The binder, an antibody Fv, covers a surface of mixed loops and helices on a bacterial methylated-DNA--protein-cysteine methyltransferase, a DNA repair protein. The site joins a stretch in the middle of the target chain to the last helix and the tail beyond it. All structures, and all gains, losses and neutral effects described here, are computed rather than measured.

Target sequence: MKKRFSYQTKIGNIYITEDKSSIVGINFKKPLTPAEEVETLLMREAFTQIEEYLAGRRKEFRLPLKPKGTYFQEKVWEELQKIPYGHTVSYKEIAQAIGQPKAMRAVGQANNKNNIAICIPCHRVISADGKLSGYAGGVKVKQFLLDLEREVIKKEGIKNAI

Starting design: VH: QVQLVQSGAELKKPGSSVKVSCKASGYRFRFIFLNWVKQAPGQGLEWIGRIFAGLSATHYNQDFKDKATLTVDKSTNTAYMELSSLRSEDTAVYYCARDVGEILVDWGQGTLVTVSS VL: DIQMTQSPSTLSASVGDRVTITCKASENELLIPSWYQQKPGKAPKLLIYGDDKLQTGVPSRFSGSGSGTDFTLTISSLQPDDFATYYCGQSIPLTWTFGQGTKVEVK

In silico complex, binder last:
Amino acid sequence: MKKRFSYQTKIGNIYITEDKSSIVGINFKKPLTPAEEVETLLMREAFTQIEEYLAGRRKEFRLPLKPKGTYFQEKVWEELQKIPYGHTVSYKEIAQAIGQPKAMRAVGQANNKNNIAICIPCHRVISADGKLSGYAGGVKVKQFLLDLEREVIKKEGIKNAI
Amino acid sequence: QVQLVQSGAELKKPGSSVKVSCKASGYRFRFIFLNWVKQAPGQGLEWIGRIFAGLSATHYNQDFKDKATLTVDKSTNTAYMELSSLRSEDTAVYYCARDVGEILVDWGQGTLVTVSS
Amino acid sequence: DIQMTQSPSTLSASVGDRVTITCKASENELLIPSWYQQKPGKAPKLLIYGDDKLQTGVPSRFSGSGSGTDFTLTISSLQPDDFATYYCGQSIPLTWTFGQGTKVEVK
């Protein structure tokens, strides 16, 4: 049985789901899938890293992530994980990277259905014109995460950026 | 620390092509965002396009999408810009520059491409 | 696309002068312009980023400021090493645009 526990953060409640010692979900709304309501050591570590990230002290996550979706979704989510802190790419660029350059709309849908929010950085994907759209936690959360990353880079100076 | 070393000056005839290289060191290449910038003689800076090495994904200035092709070779930590169908107005110094958080932090030394008959 | 209009295009000044260069964006967005110095035959060099932060090794006589669409580079007391061309630059996440440049010359 999967295990799940909720945490409060400054961007709202998050629900962390673990299966067989891997993180399989980080969601802003409680998932409907069945799970045992129990906190694990892995979930506490994940929450600690998320809190460090939200405080501007962490730029990379070191967690066993195992997102599950369609083949297309998993290809998109794999490419998202390559986007470094403080940078953004377009849906078109992701479509290029997965070898399906005309699939921008489908990339956007896969981006919005990211099962492991924050740690798989779907917030770092934007429209070609720079506008925000589609995010599992809503556009306001997406904007907050992008602004956080920009402010950290400005505050720490560019020589400390990844 | 981070260095961008570009290939040497090129003298080309109209109608030919040229491939300028930009070798990066001192940084994890898969994370590099490189922009290419044109500076015609006596003129300002004009953005050509960018490439993110981690995805090999490109974004171009519309004025250059039929002129320039950006690529990377991850095995040699080198980015390339190819200019096709060269004309006299392509005579310029071309720079590569590393983008960090929307700031062009490190610049290559520039490559002069001269197009004349 | 956002355009950056830089002024003046050429500025004649003497050592010790206060020099002000402006850069105006065509649209009012959250912009974070950076400023670059270029000497003849050399690559541009980053001076100022994040609106008002100096790159390592840039003298404190350089400063940046701005609000809305108007951005300013100031040299409080011009030195001989400061005669150069200055550019403002801005990324709109996926693209770059530059001002036309300001050449600061000896009066």
């Amino acid at each position: 049985m999967k295990k799940r526990f909720s945490y409060q953060t400054k961007i709202g409640n998050i629900y962390i789901t673990e299966d067989k010692s891997s993180i399989v979900g980080i969601n802003f709304k409680k998932p409907l899938t069945p799970a045992e309501e129990v906190e694990t050591l892995l979930m506490r570590e994940a929450f600690t890293q998320i809190e460090e990230y939200l405080a501007g002290r962490r730029k990379e996550f070191r967690l066993p992530l195992k997102p599950k979706g369609t083949y297309f979704q998993e290809k998109v989510w794999e490419e998202l994980q390559k986007i470094p802190y403080g940078h953004t790419v377009s849906y078109k660029e992701i479509a290029q990277a997965i070898g399906q350059p005309k699939a921008m709309r489908a990339v956007g849908q896969a981006n919005n259905k990211n099962n492991i929010a924050i740690c798989i950085p779907c917030h770092r994907v934007i429209s070609a014109d720079g506008k925000l759209s589609g995010y599992a936690g809503g556009v306001k959360v997406k904007q907050f995460l992008l602004d956080l990353e920009r402010e950290v880079i400005k505050k720490e100076g560019i020589k400390n950026a990844i | 620390q981070v260095q961008l070393v570009q290939s040497g000056a090129e003298l080309k005839k109209p109608g030919s092509s040229v491939k300028v290289s930009c070798k990066a060191s001192g940084y994890r290449f898969r994370f590099i965002f490189l922009n290419w910038v044109k500076q015609a003689p006596g003129q300002g800076l004009e953005w050509i396009g960018r490439i993110f090495a981690g995805l090999s994904a490109t974004h171009y200035n519309q004025d250059f999408k039929d002129k320039a092709t950006l690529t990377v070779d991850k095995s040699t930590n080198t980015a390339y810009m190819e200019l096709s169908s060269l004309r006299s107005e392509d005579t310029a110094v071309y720079y590569c520059a590393r983008d960090v958080g929307e700031i062009l932090v490190d610049w290559g030394q520039g490559t002069l491409v001269t197009v004349s008959s | 696309d956002i355009q950056m209009t830089q002024s003046p295009s050429t500025l004649s000044a003497s050592v010790g002068d206060r020099v002000t260069i402006t850069c105006k964006a065509s649209e009012n967005e959250l912009l974070i312009p950076s400023w670059y110095q270029q000497k003849p035959g050399k690559a541009p060099k980053l001076l100022i980023y994040g609106d008002d932060k100096l790159q390592t090794g840039v003298p404190s006589r350089f400063s940046g400021s701005g609000s809305g669409t108007d951005f300013t580079l100031t040299i409080s007391s011009l030195q001989p090493d400061d005669f150069a061309t200055y550019y403002c630059g801005q990324s709109i996440p996926l693209t770059w645009t530059f001002g036309q440049g300001t050449k600061v010359e000896v009066k």

Heavy and light chain residues carry the prefixes H: and L:, and target residues carry none. Numbering is sequential along each chain and follows no antibody scheme. Each trial is made on the running best and compared with it.

In trial 1, introducing H:T58S gives tighter predicted binding, and the mutation is carried forward. This CDR-H2 residue hydrogen bonds to Gln96 through its backbone, whether it is threonine or serine. The difference appears next door, where H:Ala57 now rests against Gln96. Removing the threonine methyl group may let the loop settle closer to this helix.

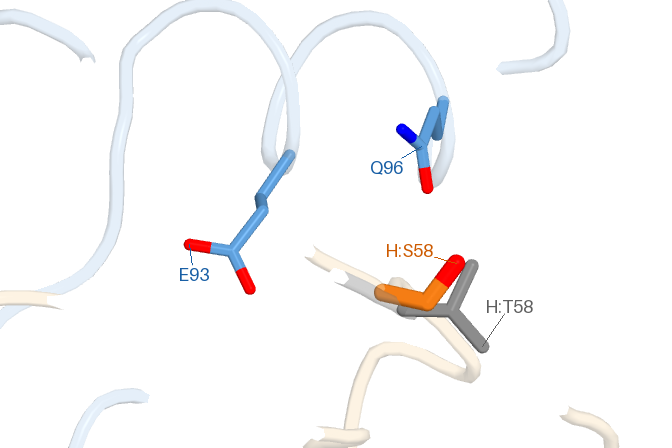
H:T58S beside Glu93 and Gln96, with the old side chain in gray, the new one in orange and target residues in blue. These views use one predicted model apiece and draw its polar contacts as dashes; the discussion ignores those that don't recur across predictions.

Trial 2 evaluates L:I32R, which is predicted to be detrimental and is set aside. In CDR-L1, the isoleucine only grazes Lys154, whereas the arginine forms a salt bridge with Glu151. The new bridge does not account for a loss. One possibility is that an exposed ion pair returns too little to offset placing a positive charge near Arg150 and Lys154.

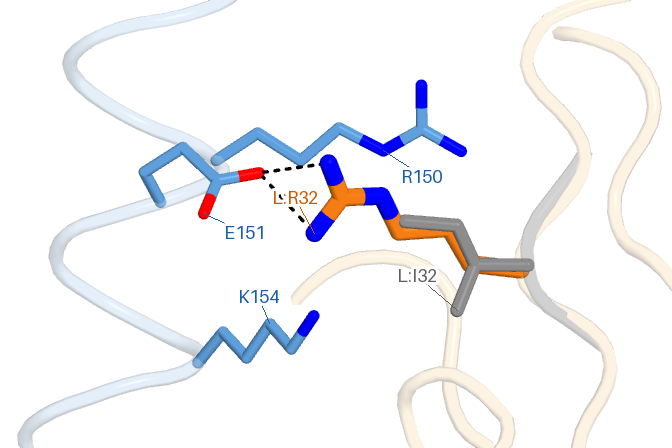
L:I32R with Arg150, Glu151 and Lys154.

In trial 3, the H:V100Y variant is predicted to bind better than the running best and replaces it. The valine in CDR-H3 hardly reaches His87 and Ala161, while the tyrosine packs against both. Nearby, H:Tyr27 gives up its hydrogen bond to the Ile162 backbone but gains contact with Ala161, whose backbone also accepts a hydrogen bond from H:Arg98. The larger ring appears to fill a space between the His87 loop and the target's tail.

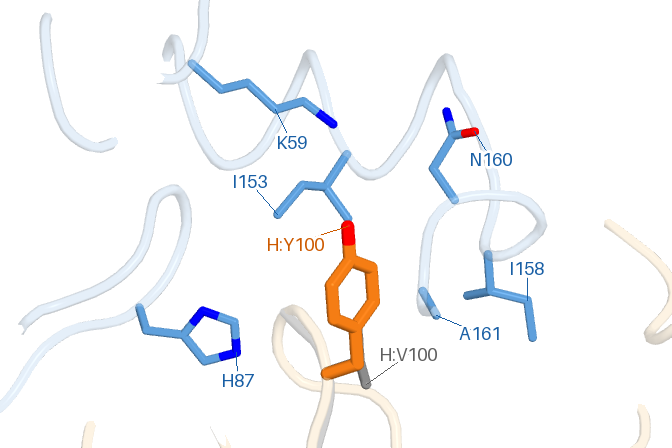
H:V100Y among His87, Ile153, Ile158, Asn160 and Ala161.

The H:F52L variant of trial 4 is predicted to bind worse and is dropped. H:Phe52, in CDR-H2, lies across Lys82, Ile83, Pro84 and Val89, and of these the leucine retains only Pro84. Other contacts shift in both directions, including the loss of packing between H:Tyr100 and His87. Leucine is hydrophobic too, but it seems unable to cover this patch as a flat ring does.

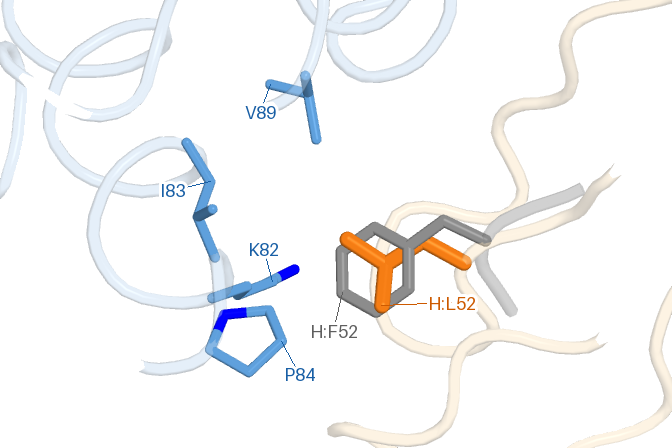
H:F52L with Lys82, Ile83, Pro84 and Val89.

Following H:Y27M in trial 5, the binder is expected to hold the target about as tightly as the running best, which stays unchanged. The CDR-H1 tyrosine packs against Ala161 and Ile162, whereas methionine just brushes Ile162. Elsewhere, L:Lys53 gains contact with Lys154. Packing from this position onto the very end of the target chain may be worth little, since chain ends are often mobile.

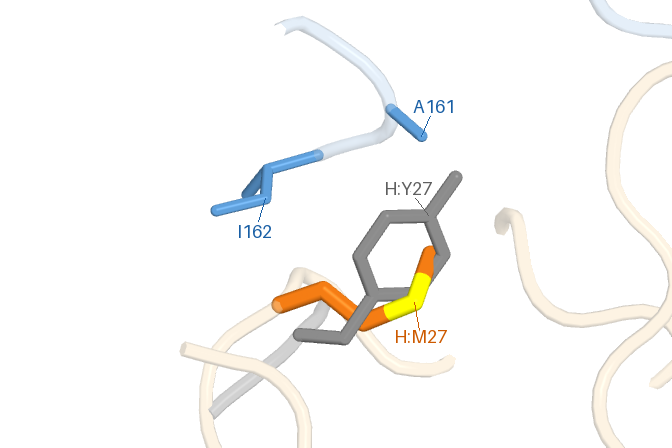
H:Y27M beside Ala161 and Ile162.

Bearing H:L55G in trial 6, the binder is predicted to bind far less strongly, so the leucine stays. From CDR-H2, it reaches Glu79, Lys82, Val89 and Ala97, fitting between two target helices. Glycine keeps only a faint contact with Ala97, and the neighbouring H:Phe52 and H:Ala57 lose Val89 and Gln96, respectively. Removing the side chain probably both empties a hydrophobic recess and loosens the loop around it.

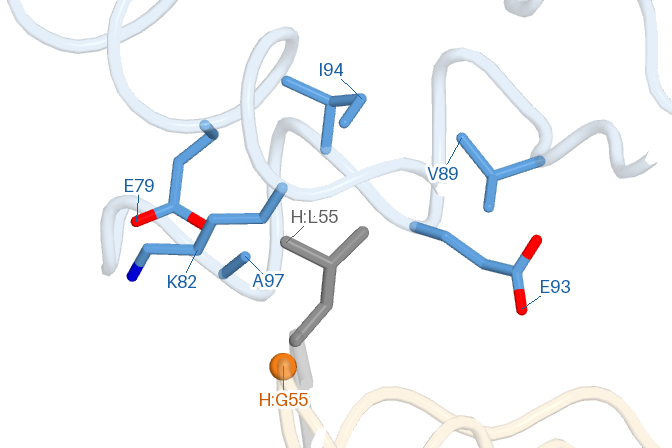
H:L55G among Glu79, Lys82, Val89, Glu93, Ile94 and Ala97.

In trial 7, introducing H:S58D together with L:Y49Q gives much looser predicted binding, and neither is kept. The aspartate preserves the backbone hydrogen bond to Gln96 and adds another to the same residue, although H:Ala57 loses its contact there. The framework residue L:Tyr49 packs against Gly157 and Ile158 and hydrogen bonds to the Ile158 backbone. Glutamine does none of this and only skims Lys154, though L:Leu54 picks up contact with Ile158. Losing the ring is a plausible cause, as is placing an acid near Glu93, but the trial cannot separate the two.

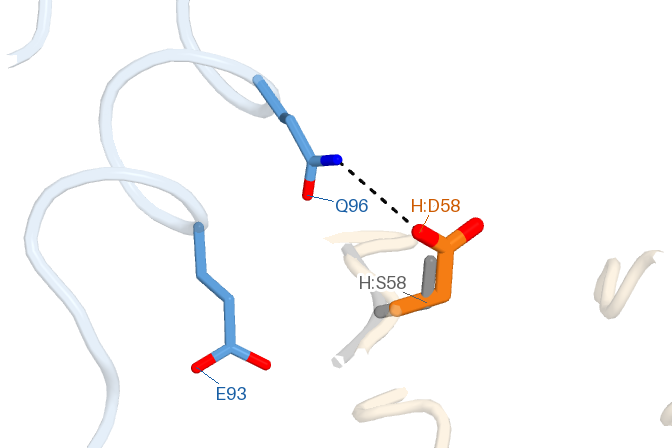
H:S58D with Glu93 and Gln96.

Trial 8 evaluates H:F52W, which is predicted to be strongly detrimental and is discarded. Tryptophan touches the same residues as phenylalanine, namely Lys82, Ile83, Pro84 and Val89. The losses fall on its neighbours, as H:Leu55 parts from Lys82 and Val89, and H:Ala57 from Gln96. The bulkier ring may displace the rest of CDR-H2. Taken with the leucine variant, this suggests a site sensitive to both size and shape.

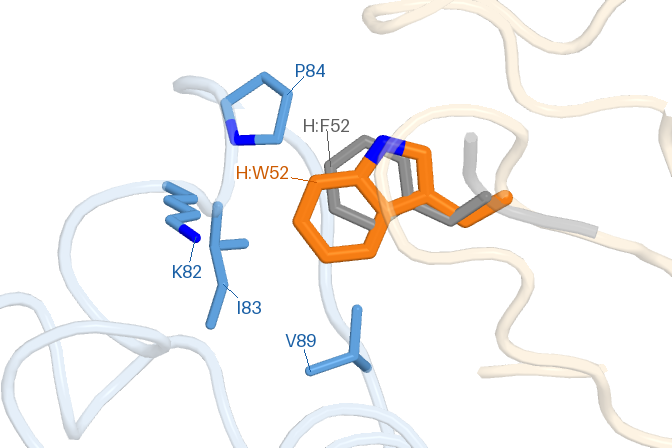
H:F52W with Lys82, Ile83, Pro84 and Val89.

In trial 9, the variant with H:G101N and H:E102L is predicted to bind better than the running best, and both mutations are carried forward. H:Gly101 offers a backbone hydrogen bond to His87. The asparagine instead packs against Ile153 and hydrogen bonds to Glu156 and the Gly157 backbone. At position 102, a salt bridge with Arg150 gives way to leucine packing against His87, Arg150 and Ile153. H:Tyr100, H:Ile103 and L:Leu30 gain contacts with Ile158, Gly157 and Asp147, respectively, while H:Phe33 and H:Phe52 lose some around Val89. A closer fit of CDR-H3 to the last helix seems to outweigh the lost ion pair, although neither mutation can be credited alone.

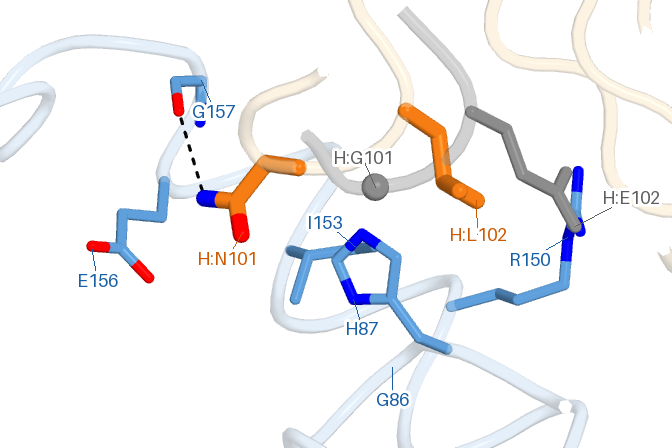
H:G101N and H:E102L among Gly86, His87, Arg150, Ile153, Glu156 and Gly157.

The H:H59K variant of trial 10 brings no predicted gain or loss and is not adopted. The CDR-H2 histidine rests on Ala128, whereas lysine lies against Glu93 without forming a salt bridge. L:Ile92 and L:Pro93 gain contacts, while H:Leu55, H:Leu102 and L:Leu94 give some up. These exchanges appear to cancel.

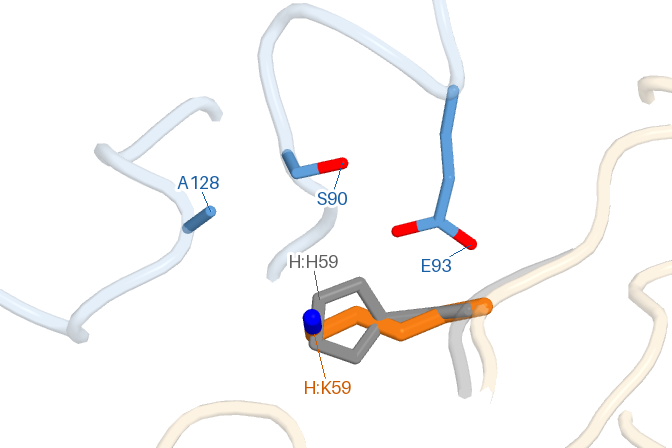
H:H59K with Ser90, Glu93 and Ala128.

Following H:L102P in trial 11, the binder is expected to hold the target far less tightly, and the leucine is retained. Its packing against His87, Arg150 and Ile153 shrinks to a marginal contact between proline and Arg150. H:Asn101 leaves Ile153 and hydrogen bonds to Gly86 and His87, while H:Tyr100 loses Asn160. Proline is short and restricts the backbone, so the loss may reflect a reshaped CDR-H3 as well as the missing side chain.

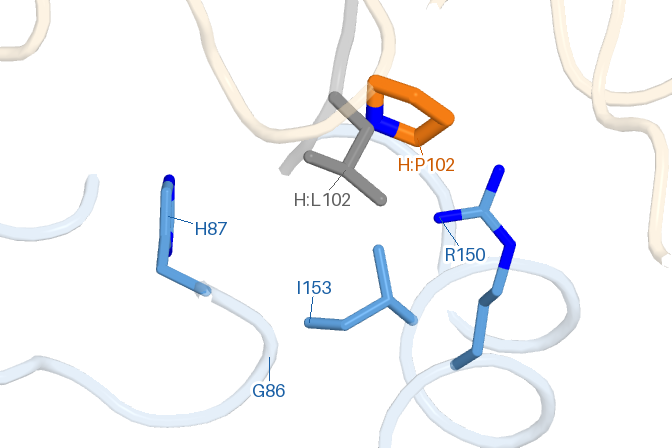
H:L102P with Gly86, His87, Arg150 and Ile153.

Bearing H:F33W in trial 12, the binder has essentially unchanged predicted affinity, and the running best stands. Either ring at this CDR-H1 position packs against Pro84 and His87. With tryptophan, the L:Pro93 backbone gains a hydrogen bond to Thr88, while H:Phe52 loses Lys82 and H:Leu55 loses Val89. There seems to be room for the larger ring here, but it reaches no additional target residue.

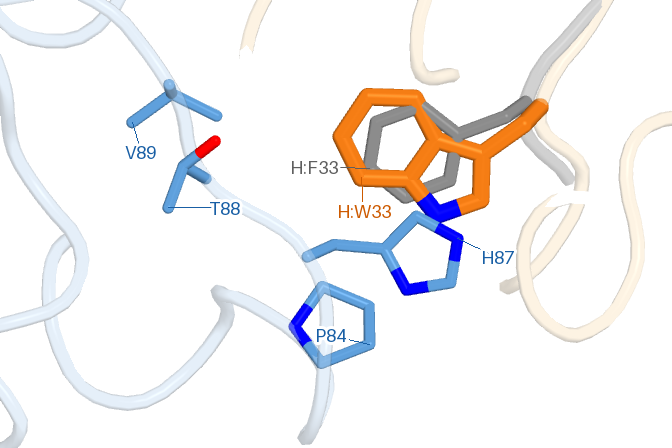
H:F33W with Pro84, His87, Thr88 and Val89.

In trial 13, introducing H:R50F with H:L102K gives much looser predicted binding, and both are rejected. The variant cannot be placed reliably on the target, so its contacts are unknown. In the running best, H:Arg50 of CDR-H2 forms a salt bridge with Glu93 and a hydrogen bond to the Thr88 backbone, neither of which a phenylalanine side chain can supply. Lysine at 102 would put a positive charge where leucine meets Arg150 and Ile153. Either change, or both, could be responsible.

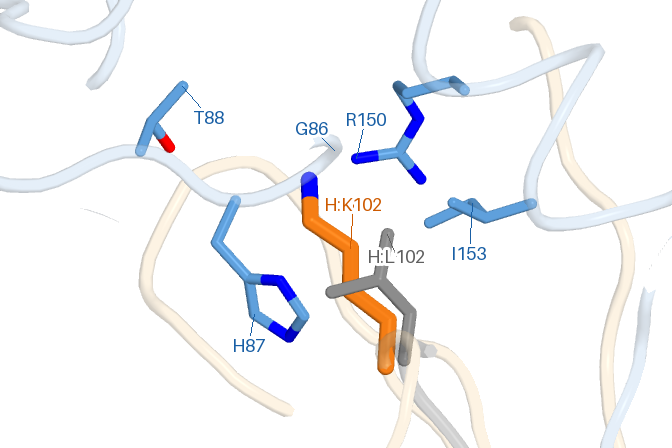
H:L102K, laid onto the earlier design's pose, with Gly86, His87, Thr88, Arg150 and Ile153.

Trial 14 evaluates H:A57L with H:D99Y, a pair that is predicted to be strongly detrimental and is not kept. Again the modelled binding arrangement is too uncertain to yield contacts. In the running best, H:Ala57 sits against Glu93 and Gln96, and H:Asp99 of CDR-H3 hydrogen bonds to His87. Larger side chains might crowd either site, but the effect cannot be assigned to one mutation.

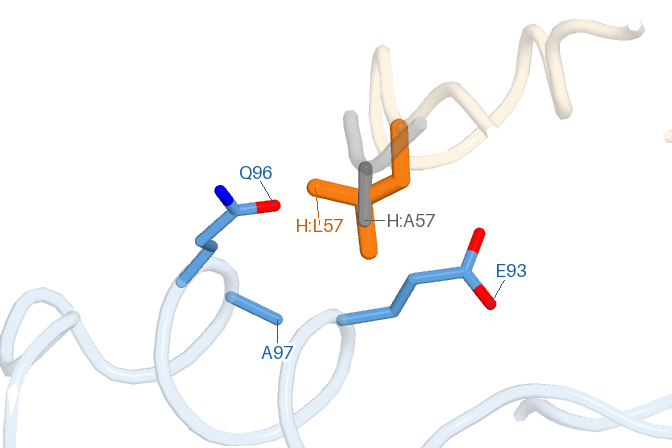
H:A57L with Glu93, Gln96 and Ala97.

The overall best is the design from trial 9, which carries H:T58S, H:V100Y, H:G101N and H:E102L. Its interface is modelled with confidence, and it is predicted to bind far better than the starting design.

Final design: VH: QVQLVQSGAELKKPGSSVKVSCKASGYRFRFIFLNWVKQAPGQGLEWIGRIFAGLSASHYNQDFKDKATLTVDKSTNTAYMELSSLRSEDTAVYYCARDYNLILVDWGQGTLVTVSS VL: DIQMTQSPSTLSASVGDRVTITCKASENELLIPSWYQQKPGKAPKLLIYGDDKLQTGVPSRFSGSGSGTDFTLTISSLQPDDFATYYCGQSIPLTWTFGQGTKVEVK

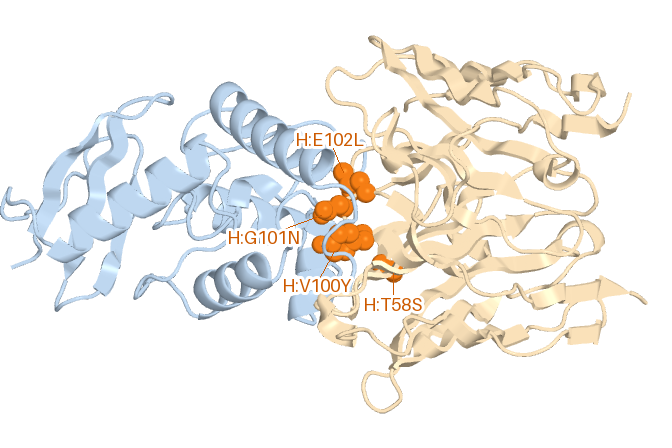
The whole final complex, with the target in pale blue, the binder in pale orange and side chains that differ from the start as orange spheres.

For this target, the predictions favor well-fitted hydrophobic side chains on two neighbouring patches. Around Lys82, Pro84, Val89 and Ala97, they favor phenylalanine at H:52 and leucine at H:55, with serine preferred to threonine at nearby H:58. Between His87 and the last helix and tail, they favor tyrosine at H:100 and the combination of a hydrogen-bonding asparagine at H:101 with leucine at H:102. H:Arg50, H:Ala57, H:Asp99 and L:Tyr49 also line the interface and are reasonable to retain, although each is changed only alongside another mutation. H:27, H:33 and H:59 tolerate the substitutions tried, without predicted benefit.

The predictions disfavor leucine or tryptophan at H:52, glycine at H:55, proline at H:102 and arginine at L:32. An added salt bridge or hydrogen bond does not ensure better predicted binding here, and a larger side chain appears to help only where it fills open space without displacing its neighbours.